Q: The target is the transcription regulator AsnC/Lrp ligand binding domain-containing protein from Burkholderiales.

Target sequence: MITPNKFISFDQSVLAKLPALQIDKKTIGIHDLYMTVSGEFENIDEFIYALDVLYILNEVNVDFDLRTVTYVD

Starting minibinder: MSFKELLIVLIEFTKGLVIKYGIKDPEKLLKKAVKFLRFLLEEVVEPHDVSDEEIEELIKKAAEELAEYYKNN

Co-folded model of the target and the binder:
């Protein structure tokens, strides 16, 4: 019971931070993206989760070979 | 938070999307989310301690839970 509340709090906190991933570049390397926005996240785990959420929402496309994300128009 | 904890939170978020949007192939979306999570951990140098077998079982369980949801709704 308490465990789901812990994960719900994490989820809600990170979803509120999704706008921080909106940058002025169409395409960016994932490492460079983190270095650009790291100040908006408590830790790397929040960044990883937030970016994956954008990916499953189809807000970004991922190039797994180039290690880049491209924002969907 | 550990890789397993991130994986659980991500799977639960994805299940919510499947229900909200009536996703036809929920296992495909779950696998998409997990693939990128694993990629991000490797890219940002966070070790993980969950085997491929355990990951596949978590995905299978989530898909079974969604199938049960649709039988009752």
């Amino acid at each position: 019971m308490i465990t789901p509340n812990k994960f719900i709090s994490f989820d809600q906190s990170v979803l509120a931070k999704l706008p921080a991933l909106q940058i002025d570049k169409k395409t960016i390397g994932i490492h460079d993206l983190y270095m650009t926005v790291s100040g908006e996240f408590e830790n790397i785990d929040e960044f990883i989760y937030a970016l994956d959420v954008l990916y499953i929402l189809n807000e970004v496309n991922v190039d797994f070979d180039l290690r880049t994300v491209t924002y969907v128009d | 938070m550990s890789f397993k904890e991130l994986l659980i939170v991500l799977i639960e978020f994805t299940k919510g999307l499947v229900i909200k949007y009536g996703i036809k192939d929920p296992e495909k979306l779950l696998k998409k989310a997990v693939k990128f999570l694993r990629f991000l951990l490797e890219e940002v140098v966070e070790p993980h301690d969950v085997s491929d077998e355990e990951i596949e079982e978590l995905i299978k369980k989530a898909a079974e839970e969604l199938a049960e949801y649709y039988k009752n709704n």

A: All structures and binding changes here are computed predictions, not laboratory measurements.

Q: Binder L37 makes a backbone hydrogen bond to target D52. Is the L37N variant predicted to bind more strongly?

A: No, far more weakly. It cannot be placed reliably on the target, so contacts offer no explanation. Asparagine's poor fit to helices may contribute.

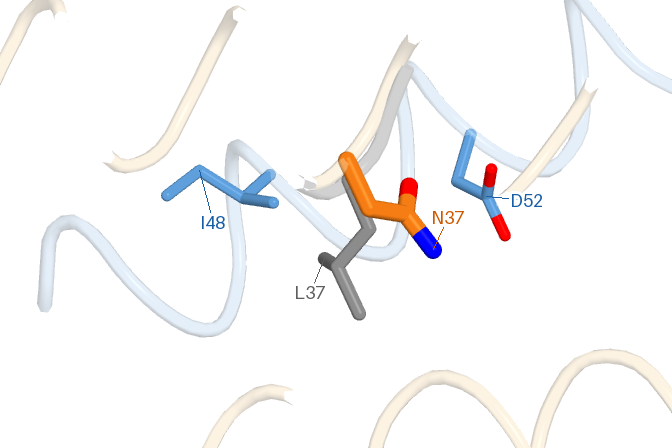
L37N beside target I48 and D52, with the old side chain gray, the new one orange and target residues blue. Only one of the repeated predictions is pictured each time, with dashes for its possible hydrogen bonds; a bond that most other predictions lack is treated as absent in the text.

Q: Binder E43 forms a salt bridge with target R67. True or false: E43W binds about as well as the current lead?

A: True, as modelled, so the starting design stays. Tryptophan lies against target I30, H31 and I44, perhaps offsetting the lost charge pair.

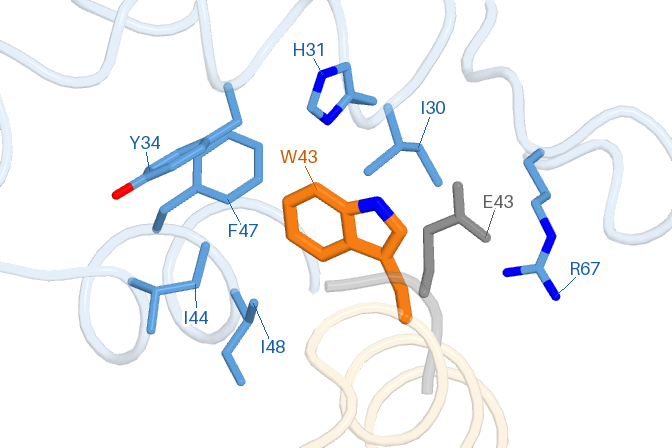
E43W with target I30, H31, Y34, I44, F47, I48 and R67.

Q: Binder L40, in helix 2, rests against target I30, I48 and L51. Is L40R neutral for binding?

A: No, it's predicted to be very detrimental. Arginine only grazes target R67, and its charge probably suits the hydrophobic patch poorly.

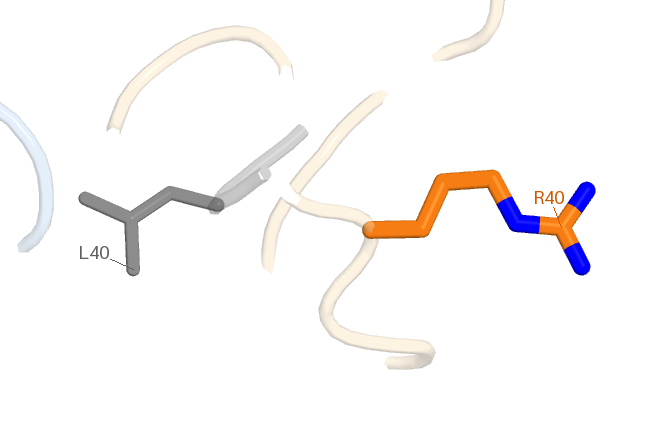
L40R, with the old binder overlaid on the new pose and no target residue near enough to draw.

Q: Is L40V, at that same patch, predicted to strengthen binding?

A: No, it appears to weaken it greatly. Of those three target residues, valine keeps only I48. Though hydrophobic, it seems too short.

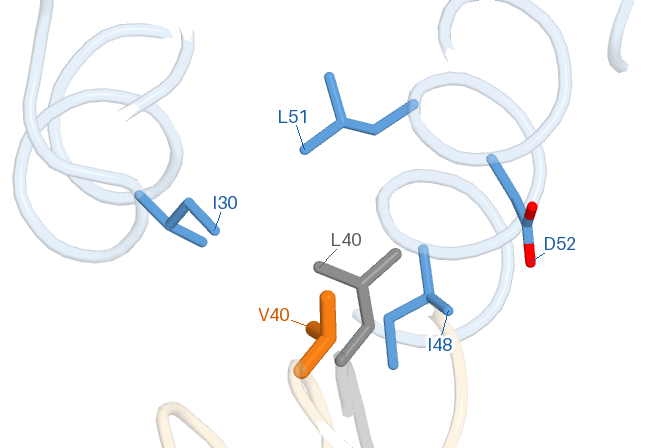
L40V with target I30, I48, L51 and D52.

Q: The next trial combines M1Y, E5F and F39M. Binder M1 touches target F7, F10 and D45; E5 meets target K6 and F7; F39 meets target I30, F64 and R67. True or false: binding stays about equal?

A: False; predicted binding is far worse. Tyrosine only brushes target D45, the new phenylalanine finds no steady partner, and methionine meets target V62, F64 and R67. Losing contact with target F7 may matter, but no edit is isolated.

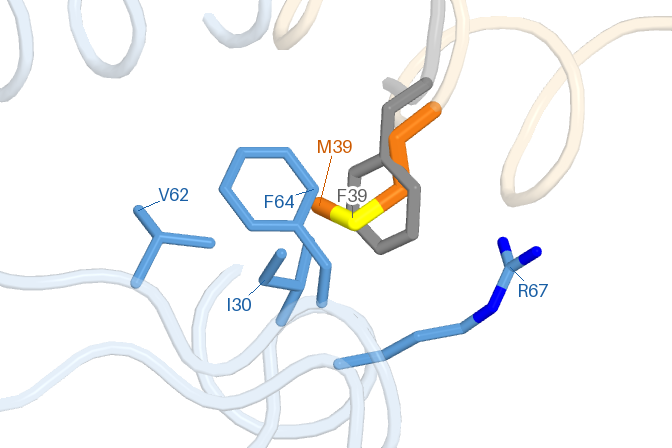
F39M with target I30, V62, F64 and R67.

Q: Binder L10, in helix 1, contacts target Y49 and D52. Is L10F neutral?

A: No, it's predicted to be detrimental. Phenylalanine keeps both partners, but binder M1 loses target F7, F10 and D45. The bulkier ring may shift the helix.

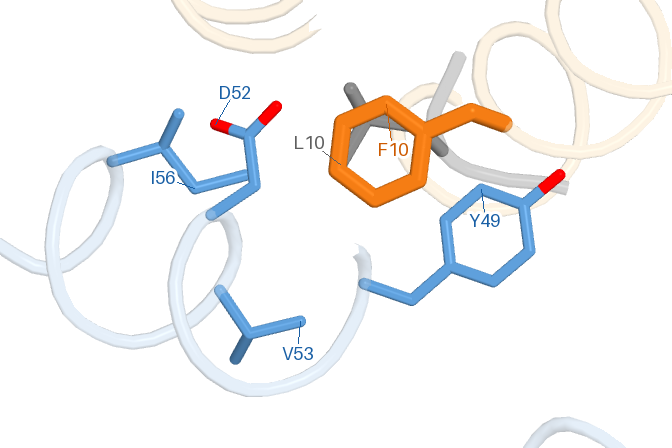
L10F with target Y49, D52, V53 and I56.

Q: Binder E5 pairs with target K6, both E5 and I8 touch target F7, and binder E46 sits near the like-charged target D45. Are E5V, I8W and E46F together predicted to strengthen binding?

A: No, it appears weaker. Valine and tryptophan still touch target F7, binder M1 leaves it, and the new phenylalanine makes no steady contact. Losing the salt bridge may outweigh any relief from repulsion.

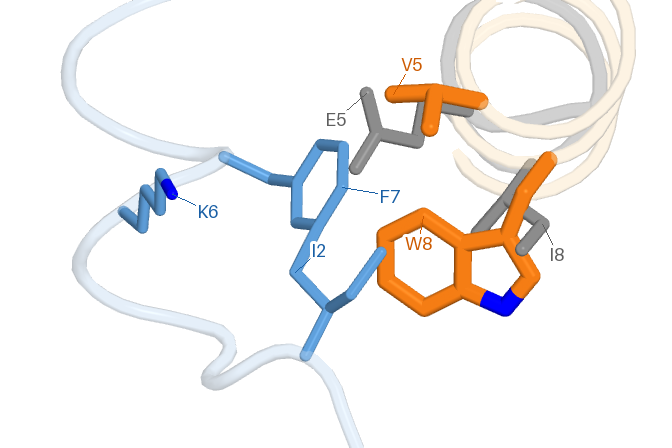
E5V and I8W with target I2, K6 and F7.

Q: Binder F36 nestles among target I30, L51, D52, Y55, V62 and F64. True or false: F36E leaves binding about equal?

A: False; modelled binding is far worse, and no reliable bound arrangement emerges. A negative charge probably fits badly in this mostly hydrophobic pocket, beside target D52.

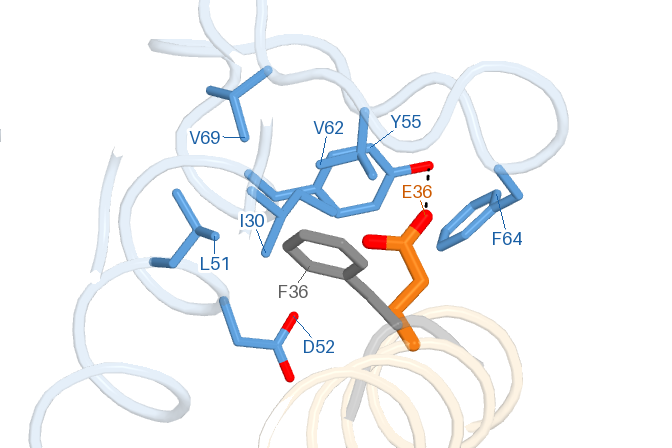
F36E with target I30, L51, D52, Y55, V62, F64 and V69.

Q: Binder M1 meets target F7, F10 and D45; V9 meets target F7, F10 and Y49; L37 hydrogen-bonds to target D52. Is combining M1P, V9I and L37I neutral?

A: No, it's predicted to be very detrimental. Binder I9 keeps its partners, but P1 only skims target D45, and I37 trades its hydrogen bond for contact with target I48. Binder E5 also loses its salt bridge, suggesting a loosened N-terminal end.

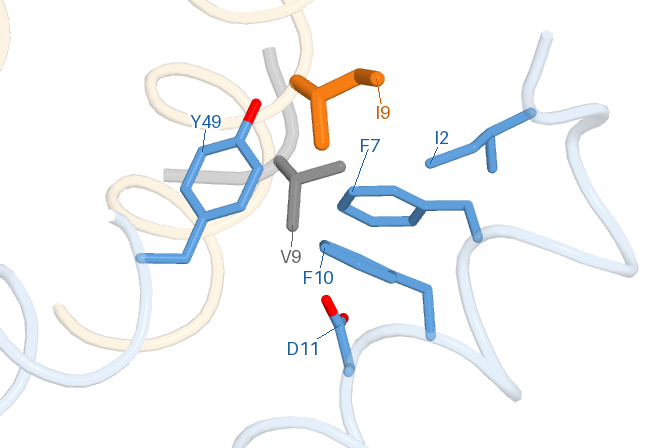
V9I with target I2, F7, F10, D11 and Y49.

Q: Binder V44, in helix 2, touches target I44 and I48. Is the V44F variant predicted to bind more strongly?

A: Yes, and it becomes the current lead. The ring keeps both partners and adds target I30, H31, Y34 and F47, apparently filling space beyond valine's reach. Binder E43 also gains a hydrogen bond to target H31.

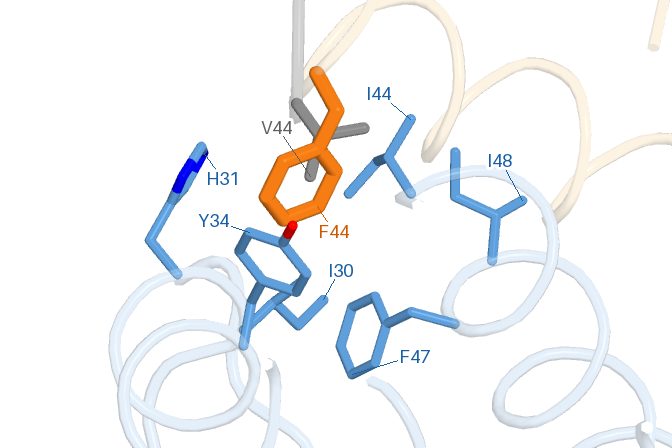
V44F with target I30, H31, Y34, I44, F47 and I48.

Q: Binder A33 now touches target I56, L41 grazes target I48, and Y70, in helix 3, has no steady target contact. True or false: adding A33G, L41R and Y70F leaves binding about equal?

A: False; predicted binding is better, and all three carry forward. Arginine lies against target I48 and forms a salt bridge with D45. Glycine only brushes target D52 and I56, and binder F70 still lacks a partner. The charge pair may help, though the trial cannot assign credit.

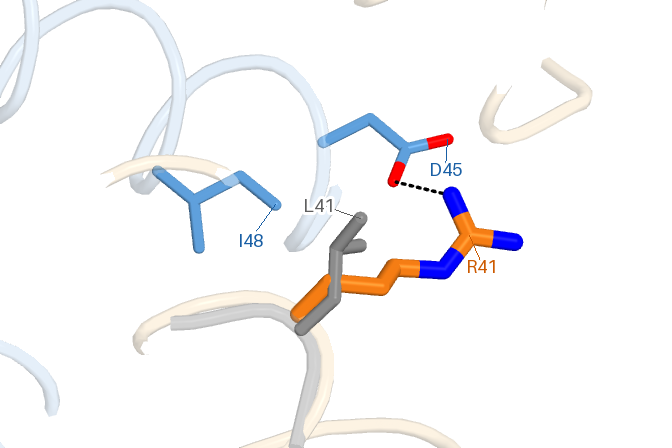
L41R with target D45 and I48.

Q: Binder L6 meets target F10, D45 and I48; F36 fills its pocket; L37 meets target I48 and D52. Is combining L6F, F36L and L37V neutral?

A: No, it's predicted to be detrimental. Binder F6 swaps target F10 for Y49, L36 loses target I30, and V37 touches only target D52, without the hydrogen bond. The smaller side chains may fit more loosely.

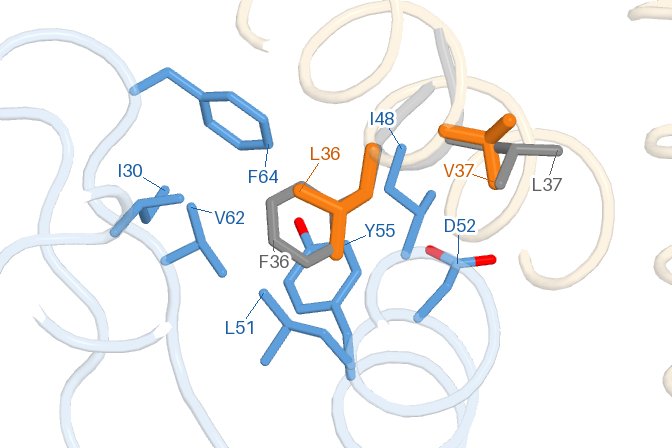
F36L and L37V with target I30, I48, L51, D52, Y55, V62 and F64.

Q: Binder E5 still meets target K6 and F7. Is E5I predicted to strengthen binding?

A: No, it appears comparable and isn't kept. Isoleucine retains target F7 without the salt bridge, so that bridge seems dispensable here and may not explain the earlier losses.

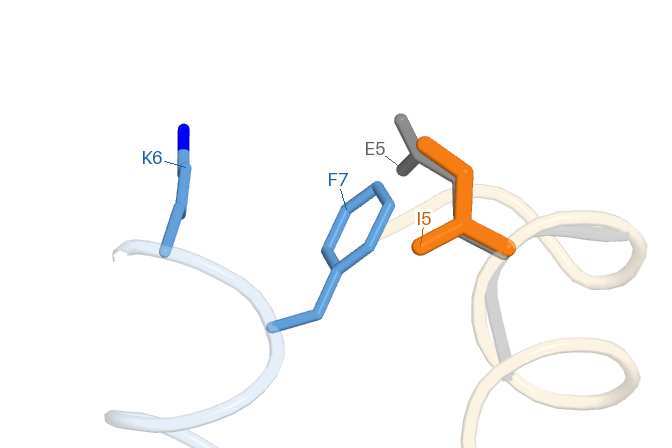
E5I with target K6 and F7.

Q: Binder L40 still touches target I30, I48 and L51. True or false: L40F and the current lead bind about equally?

A: False; the variant is predicted to bind worse. The ring keeps those partners and adds target V62, while binder F36 loses target I30 and binder M1 loses its hydrogen bond. Extra bulk may disturb the surrounding fit.

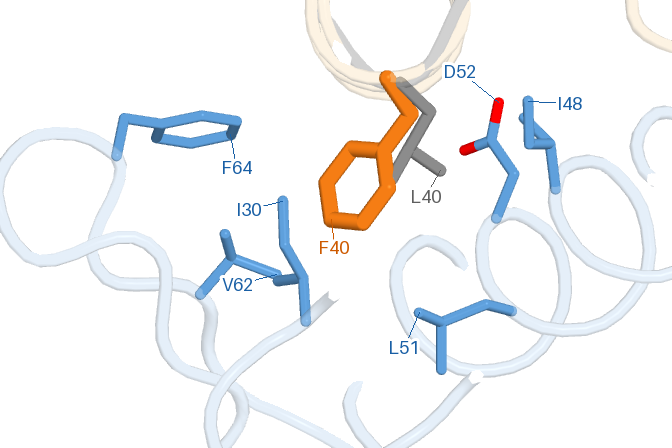
L40F with target I30, I48, L51, D52, V62 and F64.

Q: Binder L40 has those same partners, V9 meets target F7, F10 and Y49, and binder Y21 has no steady contact. Is combining V9L, Y21F and L40I neutral?

A: No, it's predicted to be very detrimental. Binder L9 keeps only target F10, I40 loses target L51, and binder F21 remains unengaged. Binder E5 and I8 also leave target F7. Side-chain branching may matter at either interface position.

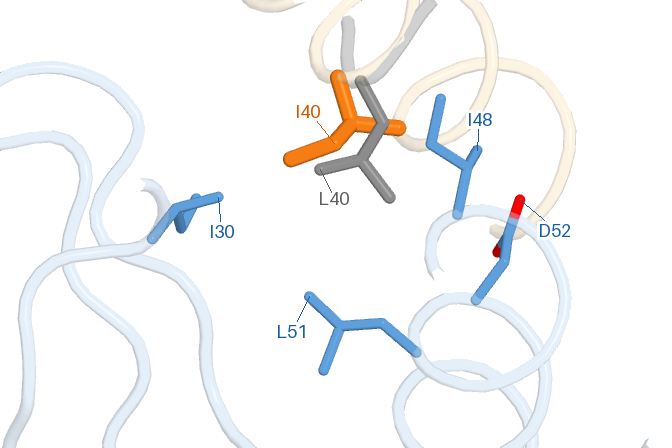
L40I with target I30, I48, L51 and D52.

Q: Binder L10 touches target Y49, D52 and I56; F13 touches target L15 and V53; L29 touches target I56. Are L10I, F13W and L29F together predicted to strengthen binding?

A: No, it appears comparable, so the current lead stays. Tryptophan adds target I56 and L57, isoleucine loses target D52, and phenylalanine keeps target I56. Gains and losses may cancel.

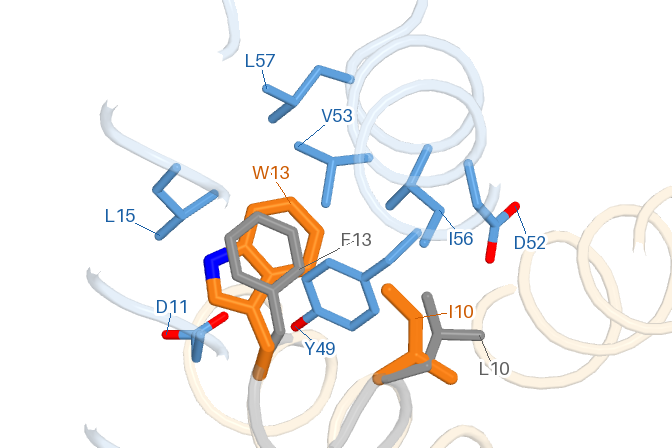
F13W and L10I with target D11, L15, Y49, D52, V53, I56 and L57.

Q: Binder R41 pairs with target D45 and touches target I48. True or false: R41Y leaves binding about equal?

A: False; predicted binding is better, and the edit is kept. Tyrosine retains target I48 without the salt bridge. Binder F44 regains target I48, and contact with target I30 passes from binder F36 and L40 to F39 and E43. Helix 2 may settle more favorably, though the contacts give no clear explanation.

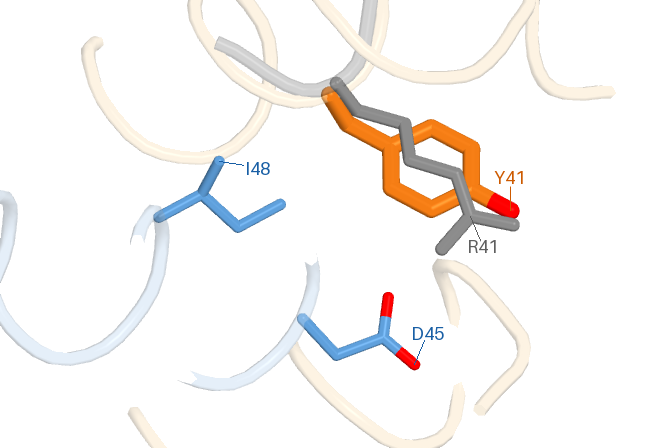
R41Y with target D45 and I48.

Q: Which design ranks best overall?

A: The one carrying A33G, L41Y, V44F and Y70F, which is predicted to bind far better than the start.

Final sequence: MSFKELLIVLIEFTKGLVIKYGIKDPEKLLKKGVKFLRFLYEEFVEPHDVSDEEIEELIKKAAEELAEYFKNN

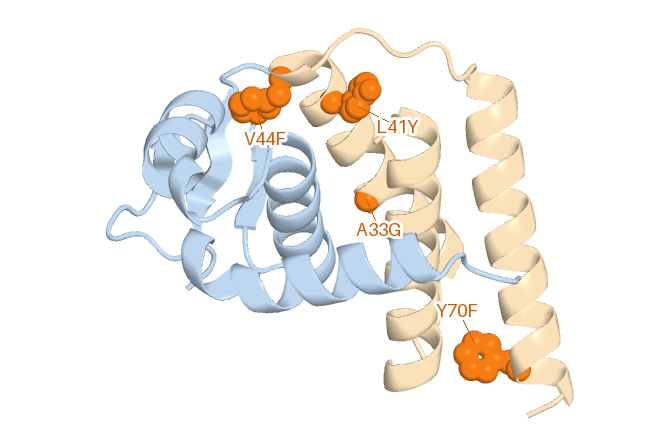
The final complex, with the target pale blue, the binder pale orange and side chains differing from the start as orange spheres.

Q: What does this target want from a binder?

A: The predictions favor two helices presenting closely fitted hydrophobic side chains. On helix 2, they favor phenylalanine at 36 against target L51, Y55, V62 and F64, and another at 44 reaching target Y34 and F47. Tyrosine suits position 41, beside target I48. At 40, leucine outranks shorter, bulkier and charged replacements, and every trial replacing binder L37 fares worse.

Around helix 1, they favor keeping binder M1 and V9 against target F7 and F10, an aliphatic residue at 10, and an aromatic one at 13 against target L15 and V53. The salt bridges from binder positions 5, 41 and 43 appear replaceable. The predictions argue against glutamate at 36, asparagine at 37, arginine at 40 and phenylalanine at 10 or 40.